Substitutions in a nanobody against an Arcella intermedia PABC domain

The target was a PABC domain-containing protein from Arcella intermedia, possibly just one domain of it.

Target sequence: MIYAGAVPFTKEALLKVPPVERRQMIGEVLYPMVQQINPELAGKITGMILEVDLELLLEVVYNKERRDQMVAEALQVLRDFLSKK

Starting nanobody, numbered sequentially along the chain: QVQLVESGGGSVQAGGSLRLSCAASGKTSSIVALGWFRQAPGKEREGVAALYKMVGITYYADSVKGRFTVSLDNAKNTVYLQMNSLKPEDTALYYCAAGRTFGRSGLSPSSYDYWGQGTQVTVSA

Structure prediction before any mutation:
Amino acid sequence: MIYAGAVPFTKEALLKVPPVERRQMIGEVLYPMVQQINPELAGKITGMILEVDLELLLEVVYNKERRDQMVAEALQVLRDFLSKK
Amino acid sequence: QVQLVESGGGSVQAGGSLRLSCAASGKTSSIVALGWFRQAPGKEREGVAALYKMVGITYYADSVKGRFTVSLDNAKNTVYLQMNSLKPEDTALYYCAAGRTFGRSGLSPSSYDYWGQGTQVTVSA
Repeated sequence: MIYAGAVPFTKEALLKVPPVERRQMIGEVLYPMVQQINPELAGKITGMILEVDLELLLEVVYNKERRDQMVAEALQVLRDFLSKK
Repeated sequence: QVQLVESGGGSVQAGGSLRLSCAASGKTSSIVALGWFRQAPGKEREGVAALYKMVGITYYADSVKGRFTVSLDNAKNTVYLQMNSLKPEDTALYYCAAGRTFGRSGLSPSSYDYWGQGTQVTVSA
């Protein structure tokens, strides 16, 4: 179980946290995970992933296969955008 | 959970313009991608334009680049497709689509979870 301070990373507990704080807490956990996959674009990729629904965010935090898939999807969007200018 | 309603379709002469609207309602905060698709009689549904909501990334099918523009009004949860310099081959039923994830391609129907009922666009020679 992942915690931020005393707050467990569950849907129920995180919904009690104000949205700005919730985003920061999840981002601090997620960023190093994304950085291991793509160090150069970790900040951009993390910011994109943080916009998905909380249920999907928790899947990404707890499931490496879902995390790798979501990171790959976000990266593909960035690559397509950059190639088209 | 998310409902999409298209409007703005109609008949127009070649060279004309139309603006399609897609109003999203329900759990719209869960949406990260918005797309426009079209299907002509006897053809497969094809992607026209895509917009990735918070990052502001857009891209277009080659057949519509420079003529069509996708945009979003976040306050109204409404996505638009401005279609300029219309051609008879643009005639189709146009669909709005929304996705909860980024998918593999913004122009692929499989990347989208929610669909509208479509609005007809007819372009006369």

Nothing was tested in the laboratory; all structures and effects on binding were predicted by a model.

In the first trial, introducing Ile57 to Tyr and Phe102 to Arg into the binder lowered its predicted affinity. Ile57, in CDR2, had rested on the target's Val77 and Phe81, while Phe102, in CDR3, had lain among the target's Met48, Ile49, Val52, Met70, Glu73 and Ala74. The variant could not be placed reliably. A charged arginine seemed ill suited to that mostly nonpolar patch, although the bulkier tyrosine may also have mattered.

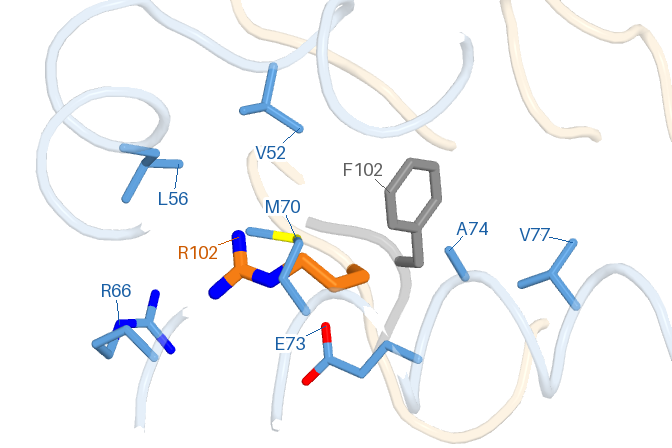
Phe102 to Arg, overlaid on the earlier pose near the target's Val52, Met70 and Glu73, with the old side chain gray, the new one orange and target residues blue. Dashes in these pictures mark polar contacts in a single prediction; the text counts only contacts that most of the models share.

When introduced into the starting binder, Gly103 to Tyr and Arg104 to Asn, both in CDR3, impaired modeled binding. The backbone of Gly103 had hydrogen-bonded to the target's Glu73, and Arg104 had only grazed the target's Gln76. With no dependable pose to inspect, one possible reading was that a large ring crowded the loop where it approached the target helix.

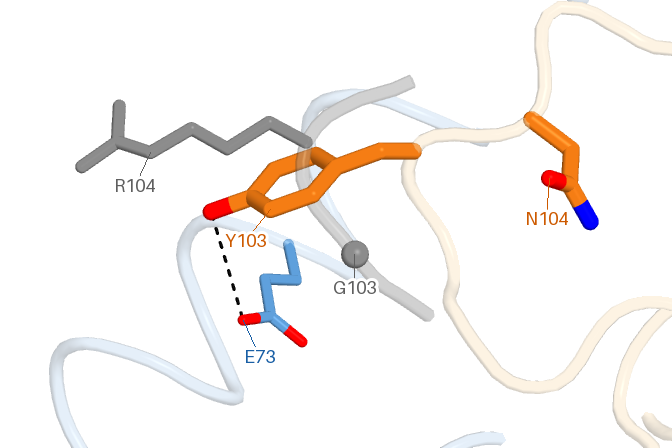
Gly103 to Tyr and Arg104 to Asn, with the target's Glu73.

Thr101 to Asn with Phe102 to Tyr probably left the binder holding the target less tightly, according to the model. Thr101 had leaned on the target's Met70, beside the patch occupied by Phe102. Both substitutions added polarity there, but the new pose was uncertain and neither could be singled out.

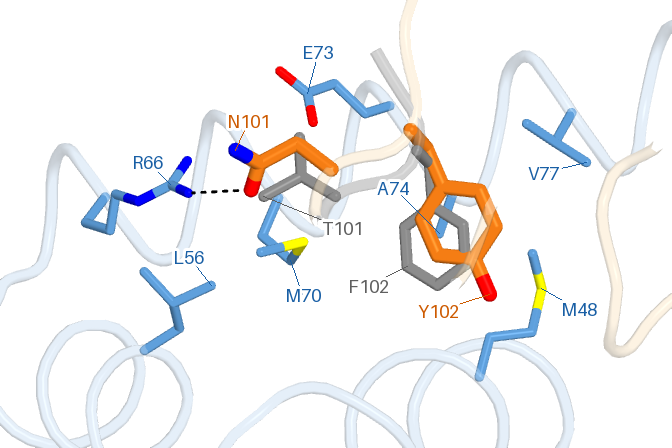
Thr101 to Asn and Phe102 to Tyr, near the target's Met48, Met70 and Glu73.

Modeled next was Ile57 to Val with Phe102 to Tyr, and the pair appeared to enhance binding. Tyr102 touched the target's Met48, Glu73 and Val77, fewer residues than phenylalanine had, but gained a hydrogen bond to the Met48 backbone, which its hydroxyl could supply. The shorter Val57 kept the target's Phe81 and exchanged Val77 for Asp80. Nearby, the binder's Val55 reached Phe81, and its Thr58 and Tyr59 hydrogen-bonded to the target's Lys84 and Asp80, respectively. Binder contacts from Val32 to the target's Val52 and from Gly103 to Glu73 were lost. Both substitutions were carried forward in the current lead. Since Tyr102 had also featured in the preceding trial, its effect seemed to depend on the accompanying change.

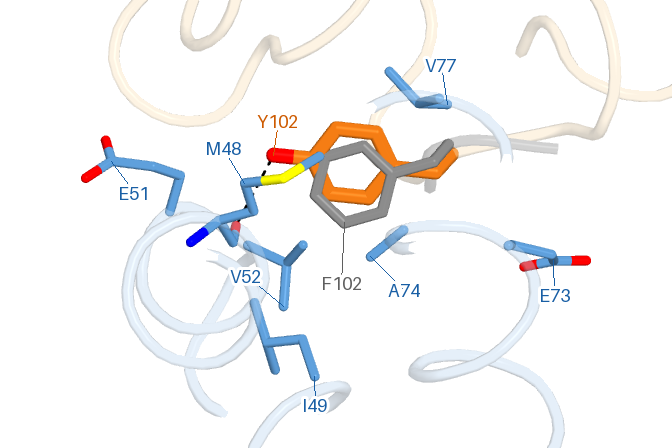
Phe102 to Tyr, among the target's Met48, Glu73 and Val77.

Val57 to Pro and Tyr102 to Phe rendered the current lead less potent at binding in the prediction, and left its pose unresolved. Phenylalanine lacked the hydroxyl for bonding to the target's Met48 backbone. Proline, replacing a valine that lay against the target's Asp80 and Phe81, may also have distorted CDR2.

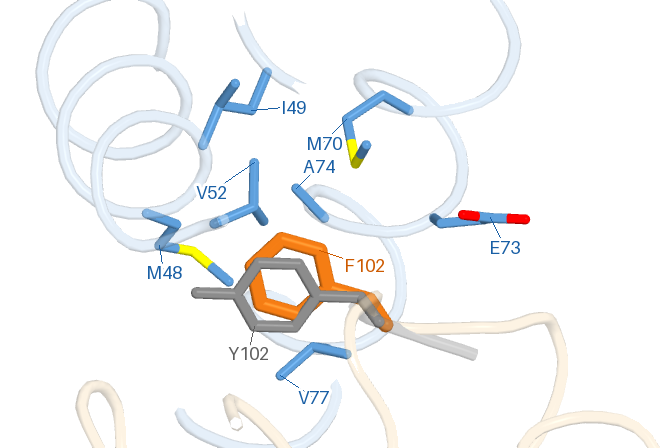
Tyr102 to Phe, near the target's Met48, Val52 and Glu73.

Introducing Val57 to Phe and Arg100 to Asn sharply lowered predicted affinity. Arg100, in CDR3, had formed a salt bridge with the target's Asp53, which neutral asparagine could not reproduce. Phenylalanine may also have been too large for valine's place beside the target's Asp80 and Phe81. No trustworthy pose emerged to test either idea.

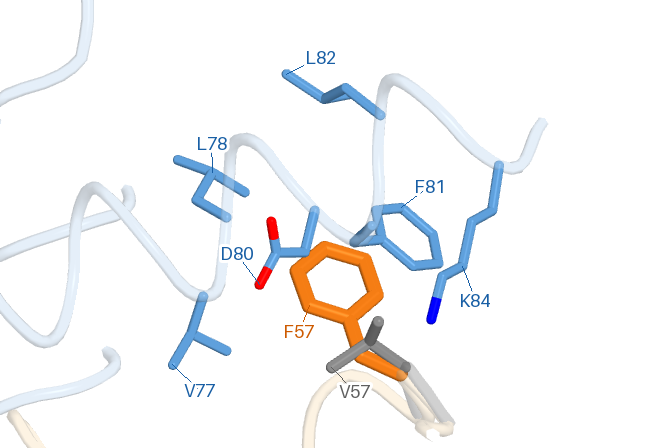
Val57 to Phe, overlaid on the earlier pose by the target's Asp80, Phe81 and Lys84.

When introduced together, Ser30 to Leu and Val55 to Ala severely impaired computed binding, with no convincing placement on the target. Ser30, in CDR1, had just brushed the target's Asp53, an unpromising neighbor for leucine. Val55, in CDR2, had nestled among the target's Met48, Val77 and Phe81, so trimming it plausibly gave up useful hydrophobic contact.

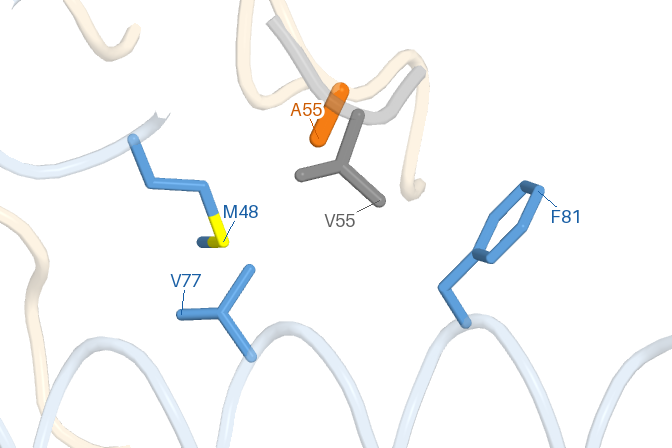
Val55 to Ala, overlaid on the earlier pose with the target's Met48, Val77 and Phe81.

Met54 to Tyr and Gly56 to Asp, both in CDR2, probably left the binder gripping the target much more tightly, as modeled. Met54 had touched the target's Met48 and Glu51, whereas Tyr54 lay against Glu51 alone. Gly56 had made no lasting contact, but Asp56 met the target's Phe81. The binder's Val32 regained the target's Val52, while Thr58 lost its backbone bond to the target's Lys84. These modest shifts did not explain so large a gain, though replacing flexible methionine and glycine may have steadied the loop. This variant became the current lead.

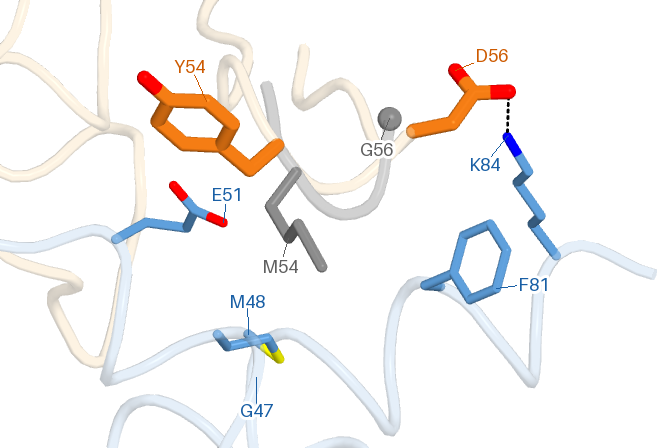
Met54 to Tyr and Gly56 to Asp, with the target's Met48, Glu51 and Phe81.

The next model combined Arg100 to Lys with Tyr102 to Arg, and these appeared to impair binding greatly. Arg100 had paired with the target's Asp53 and rested on its Leu56. Lysine preserved the charge, so suspicion fell more naturally on trading the Tyr102 ring, beside the target's Met48 and Val77, for a flexible charged chain. The pose was too doubtful to confirm this.

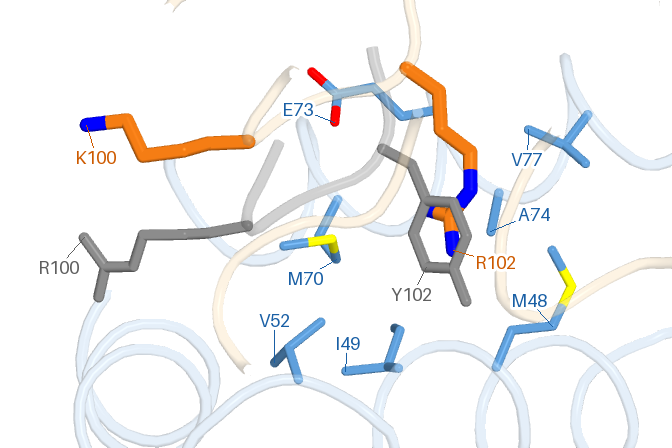
Arg100 to Lys and Tyr102 to Arg, with the target's Met48, Glu73 and Val77.

Val32 to Ile, alone in CDR1, rendered the binder more potent in predicted binding. Isoleucine met the same target residues, Glu51 and Val52, and its extra carbon may have filled the space more snugly. In CDR3, Tyr102 gained contact with the target's Ala74, and the Gly103 backbone again bonded to the target's Glu73. Ile32 joined the current lead.

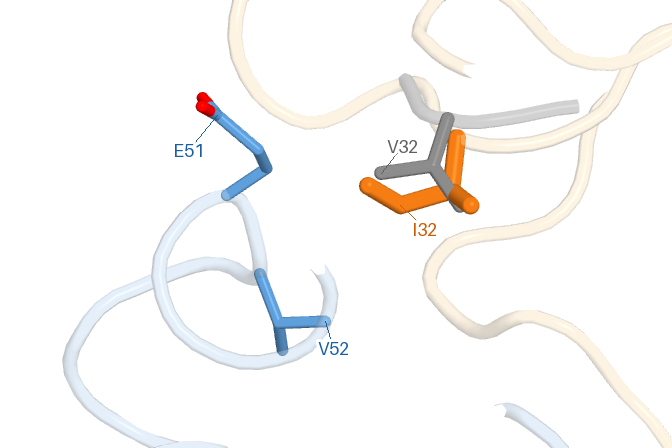
Val32 to Ile, against the target's Glu51 and Val52.

Introducing Ile32 to Val and Tyr102 to Phe lowered computed affinity by a wide margin. Val32 still touched the target's Glu51 and Val52, and Phe102 retained the target's Met48, Glu73, Ala74 and Val77, but the hydrogen bond to the Met48 backbone was gone. The drop was larger than the preceding gain at position 32, suggesting that the missing hydroxyl contributed.

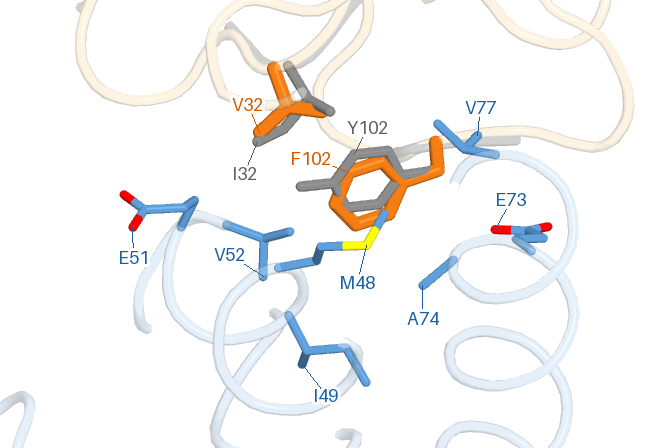
Ile32 to Val and Tyr102 to Phe, with the target's Met48, Glu51 and Val52.

When introduced by itself, Ile32 to His strongly impaired predicted binding. Histidine still reached the target's Glu51 and Val52, but a salt bridge between the binder's Lys27 and the target's Asp53 disappeared. A flat, polar ring presumably fitted here less well than a branched aliphatic chain, and may have shifted CDR1.

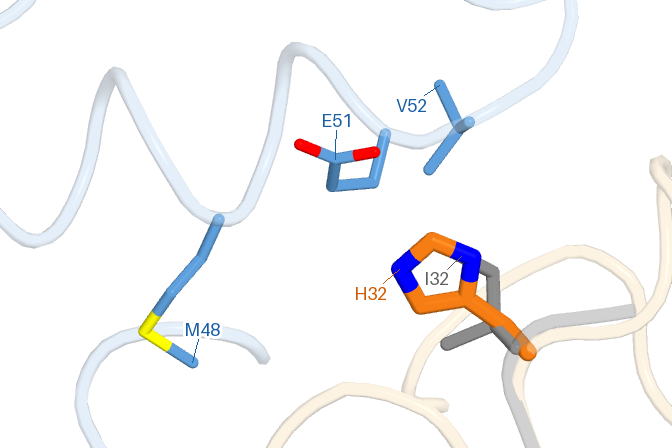
Ile32 to His, near the target's Met48, Glu51 and Val52.

Lys27 to Arg with Tyr54 to Arg probably left binding weaker, by the model's estimate. Arg27 maintained the salt bridge to the target's Asp53, Arg54 added one to the target's Glu51, and the backbone of the binder's Asp56 bonded to the target's Lys84. However, the binder's Val55, Thr101 and Gly103 lost their respective contacts with the target's Met48, Met70 and Glu73. An extra charge pair apparently did not repay a looser fit elsewhere.

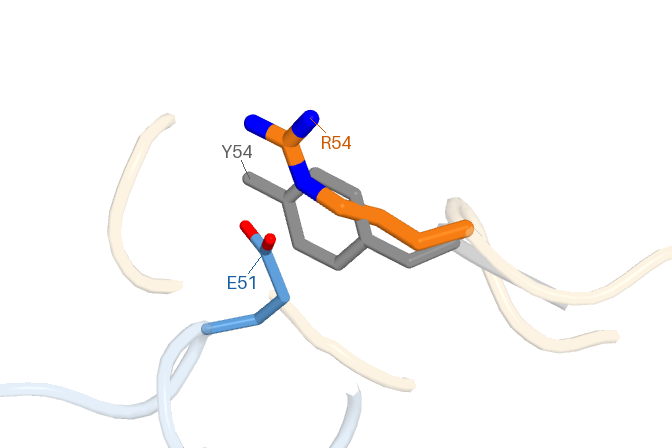
Tyr54 to Arg, beside the target's Glu51.

Gly99 to Ala and Gly103 to Ser, modeled together in CDR3, appeared to leave binding about the same. Position 99 made no stable contact either way. Ser103 only skimmed the target's Glu73 and Val77, losing glycine's backbone bond, but the binder's Arg104 took up Glu73 through a backbone bond and a salt bridge. The binder's Tyr102 gained the target's Val52 while Thr101 left its Met70. The exchanges seemed to cancel, and the current lead was retained.

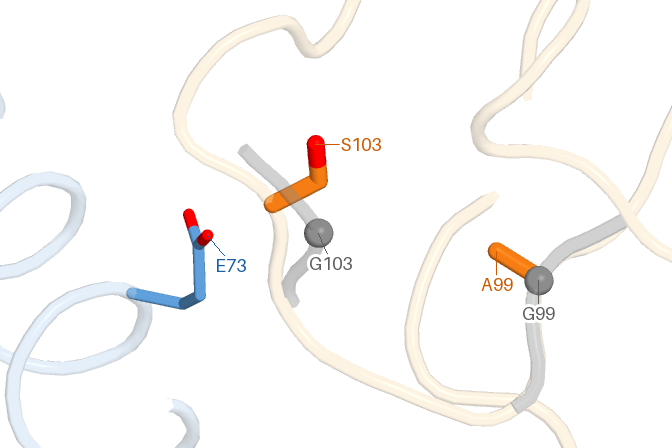
Gly99 to Ala and Gly103 to Ser, with the target's Glu73.

Tyr102 to Phe with Gly106 to Leu rendered the binder far less potent in modeled binding. Position 106, in CDR3, engaged the target neither before nor after. Phe102 lacked the bond to the target's Met48 backbone and swapped Glu73, Ala74 and Val77 for Val52 and Met70. The binder's Arg100, Thr101 and Gly103 also let go of the target's Leu56, Met70 and Glu73, respectively. Either substitution could have unseated the loop.

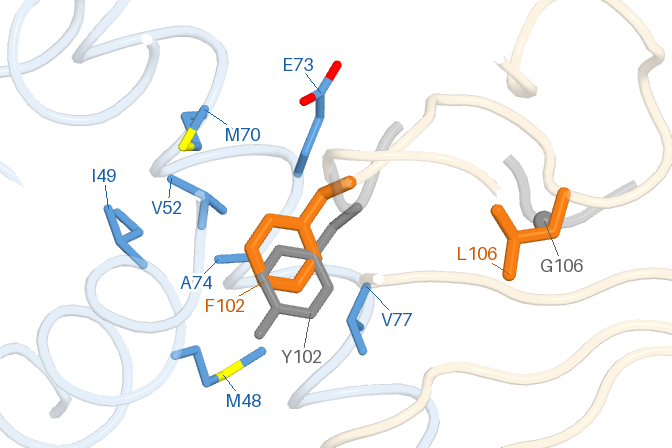
Tyr102 to Phe and Gly106 to Leu, with the target's Met48, Val52 and Met70.

Introducing Tyr102 to Lys and Arg104 to Tyr greatly lowered predicted affinity and gave no reliable pose. Arg104 had been only marginally in touch with the target's Gln69 and Glu73. The likelier cost was at position 102, where lysine offered a charge and no ring to the target's Met48, Ala74 and Val77.

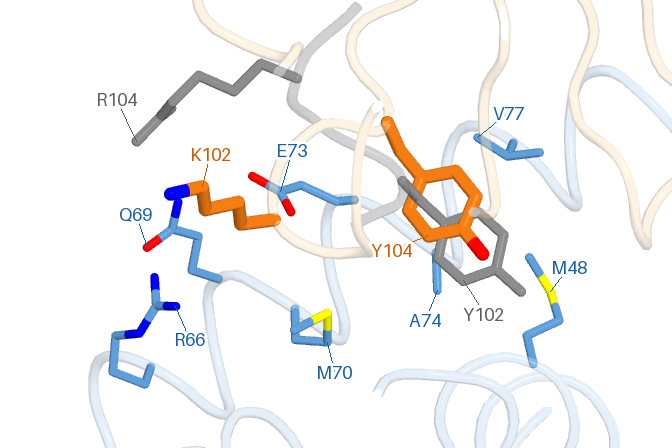
Tyr102 to Lys and Arg104 to Tyr, overlaid on the earlier pose near the target's Met48, Gln69 and Glu73.

When introduced as a pair, Lys27 to His and Tyr102 to Leu heavily impaired computed binding, leaving the pose in doubt. Mostly uncharged histidine was a poor stand-in for lysine opposite the target's Asp53. Leucine was hydrophobic, but its side chain could not hydrogen-bond to the target's Met48 backbone. Both losses may have counted.

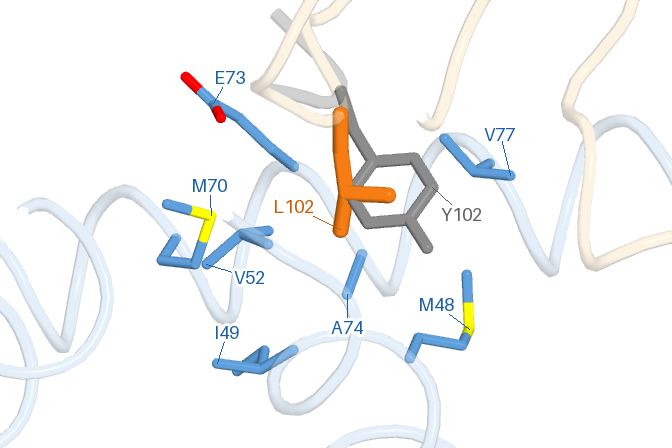
Tyr102 to Leu, near the target's Met48, Ala74 and Val77.

Tyr102 to Ser on its own probably left the binder attached far less tightly, in the model, and no credible pose was found. Serine had a hydroxyl too, but presumably could neither reach the target's Met48 backbone nor cover its Ala74 and Val77. This isolated change showed how much the prediction depended on position 102.

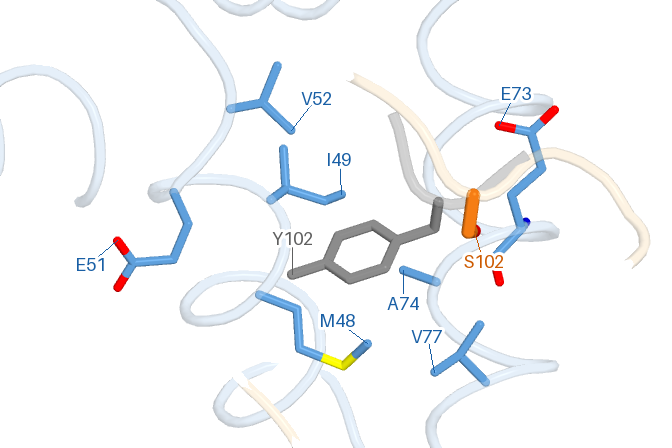
Tyr102 to Ser, overlaid on the earlier pose among the target's Met48, Glu73 and Val77.

Modeled alone, Tyr59 to Phe in CDR2 appeared to impair binding substantially. Tyr59 had both lain against and hydrogen-bonded to the target's Asp80, whereas Phe59 scarcely reached it. Farther away, the binder's Tyr102 lost the target's Ala74, and Gly103 lost its bond to the target's Glu73. Removing just one hydroxyl did this, suggesting that it helped position the whole binder.

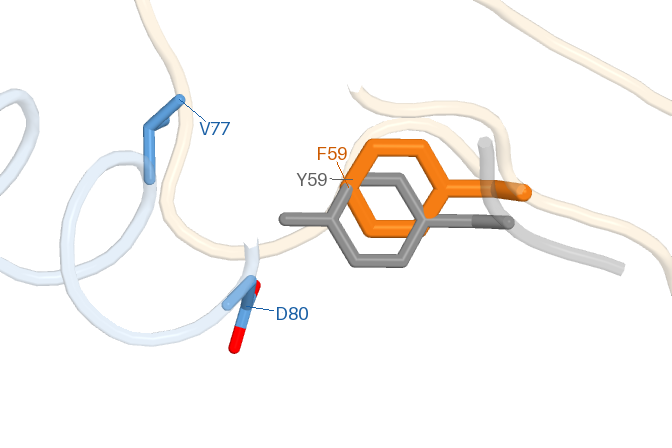
Tyr59 to Phe, with the target's Val77 and Asp80.

The best design overall was the lead established by Val32 to Ile, which also carried Met54 to Tyr, Gly56 to Asp, Ile57 to Val and Phe102 to Tyr. It was predicted to bind far better than the starting nanobody, with a confidently modeled interface.

Final sequence: QVQLVESGGGSVQAGGSLRLSCAASGKTSSIIALGWFRQAPGKEREGVAALYKYVDVTYYADSVKGRFTVSLDNAKNTVYLQMNSLKPEDTALYYCAAGRTYGRSGLSPSSYDYWGQGTQVTVSA

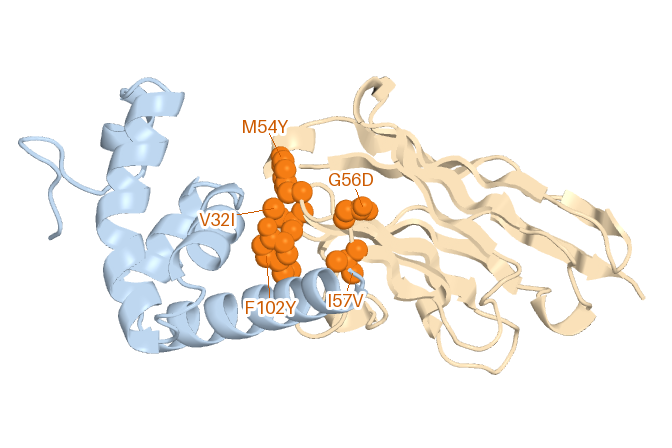
The whole final complex, with the target pale blue, the binder pale orange and side chains differing from the start as orange spheres.

Against this largely helical site, the predictions favored close nonpolar packing secured by hydrogen bonds. The clearest preferences in the binder, each supported by a single substitution, were Tyr102, covering the target's Met48, Ala74 and Val77 and bonding to the Met48 backbone; Tyr59, bonding to the target's Asp80; and aliphatic Ile32, against the target's Glu51 and Val52.

Paired substitutions gave less certain support to the binder's compact Val55 and Val57 by the target's Phe81, to Tyr54 together with Asp56, and to positive side chains at 27 and 100 near the target's Asp53. Small residues were tolerated at binder positions 99 and 103. The predictions disfavored removing either anchoring tyrosine's hydroxyl, placing a small or charged residue at 102, or putting histidine at 32. Variants with rings at 57 or 103 also fared worse, as did one that gained a salt bridge while losing packing.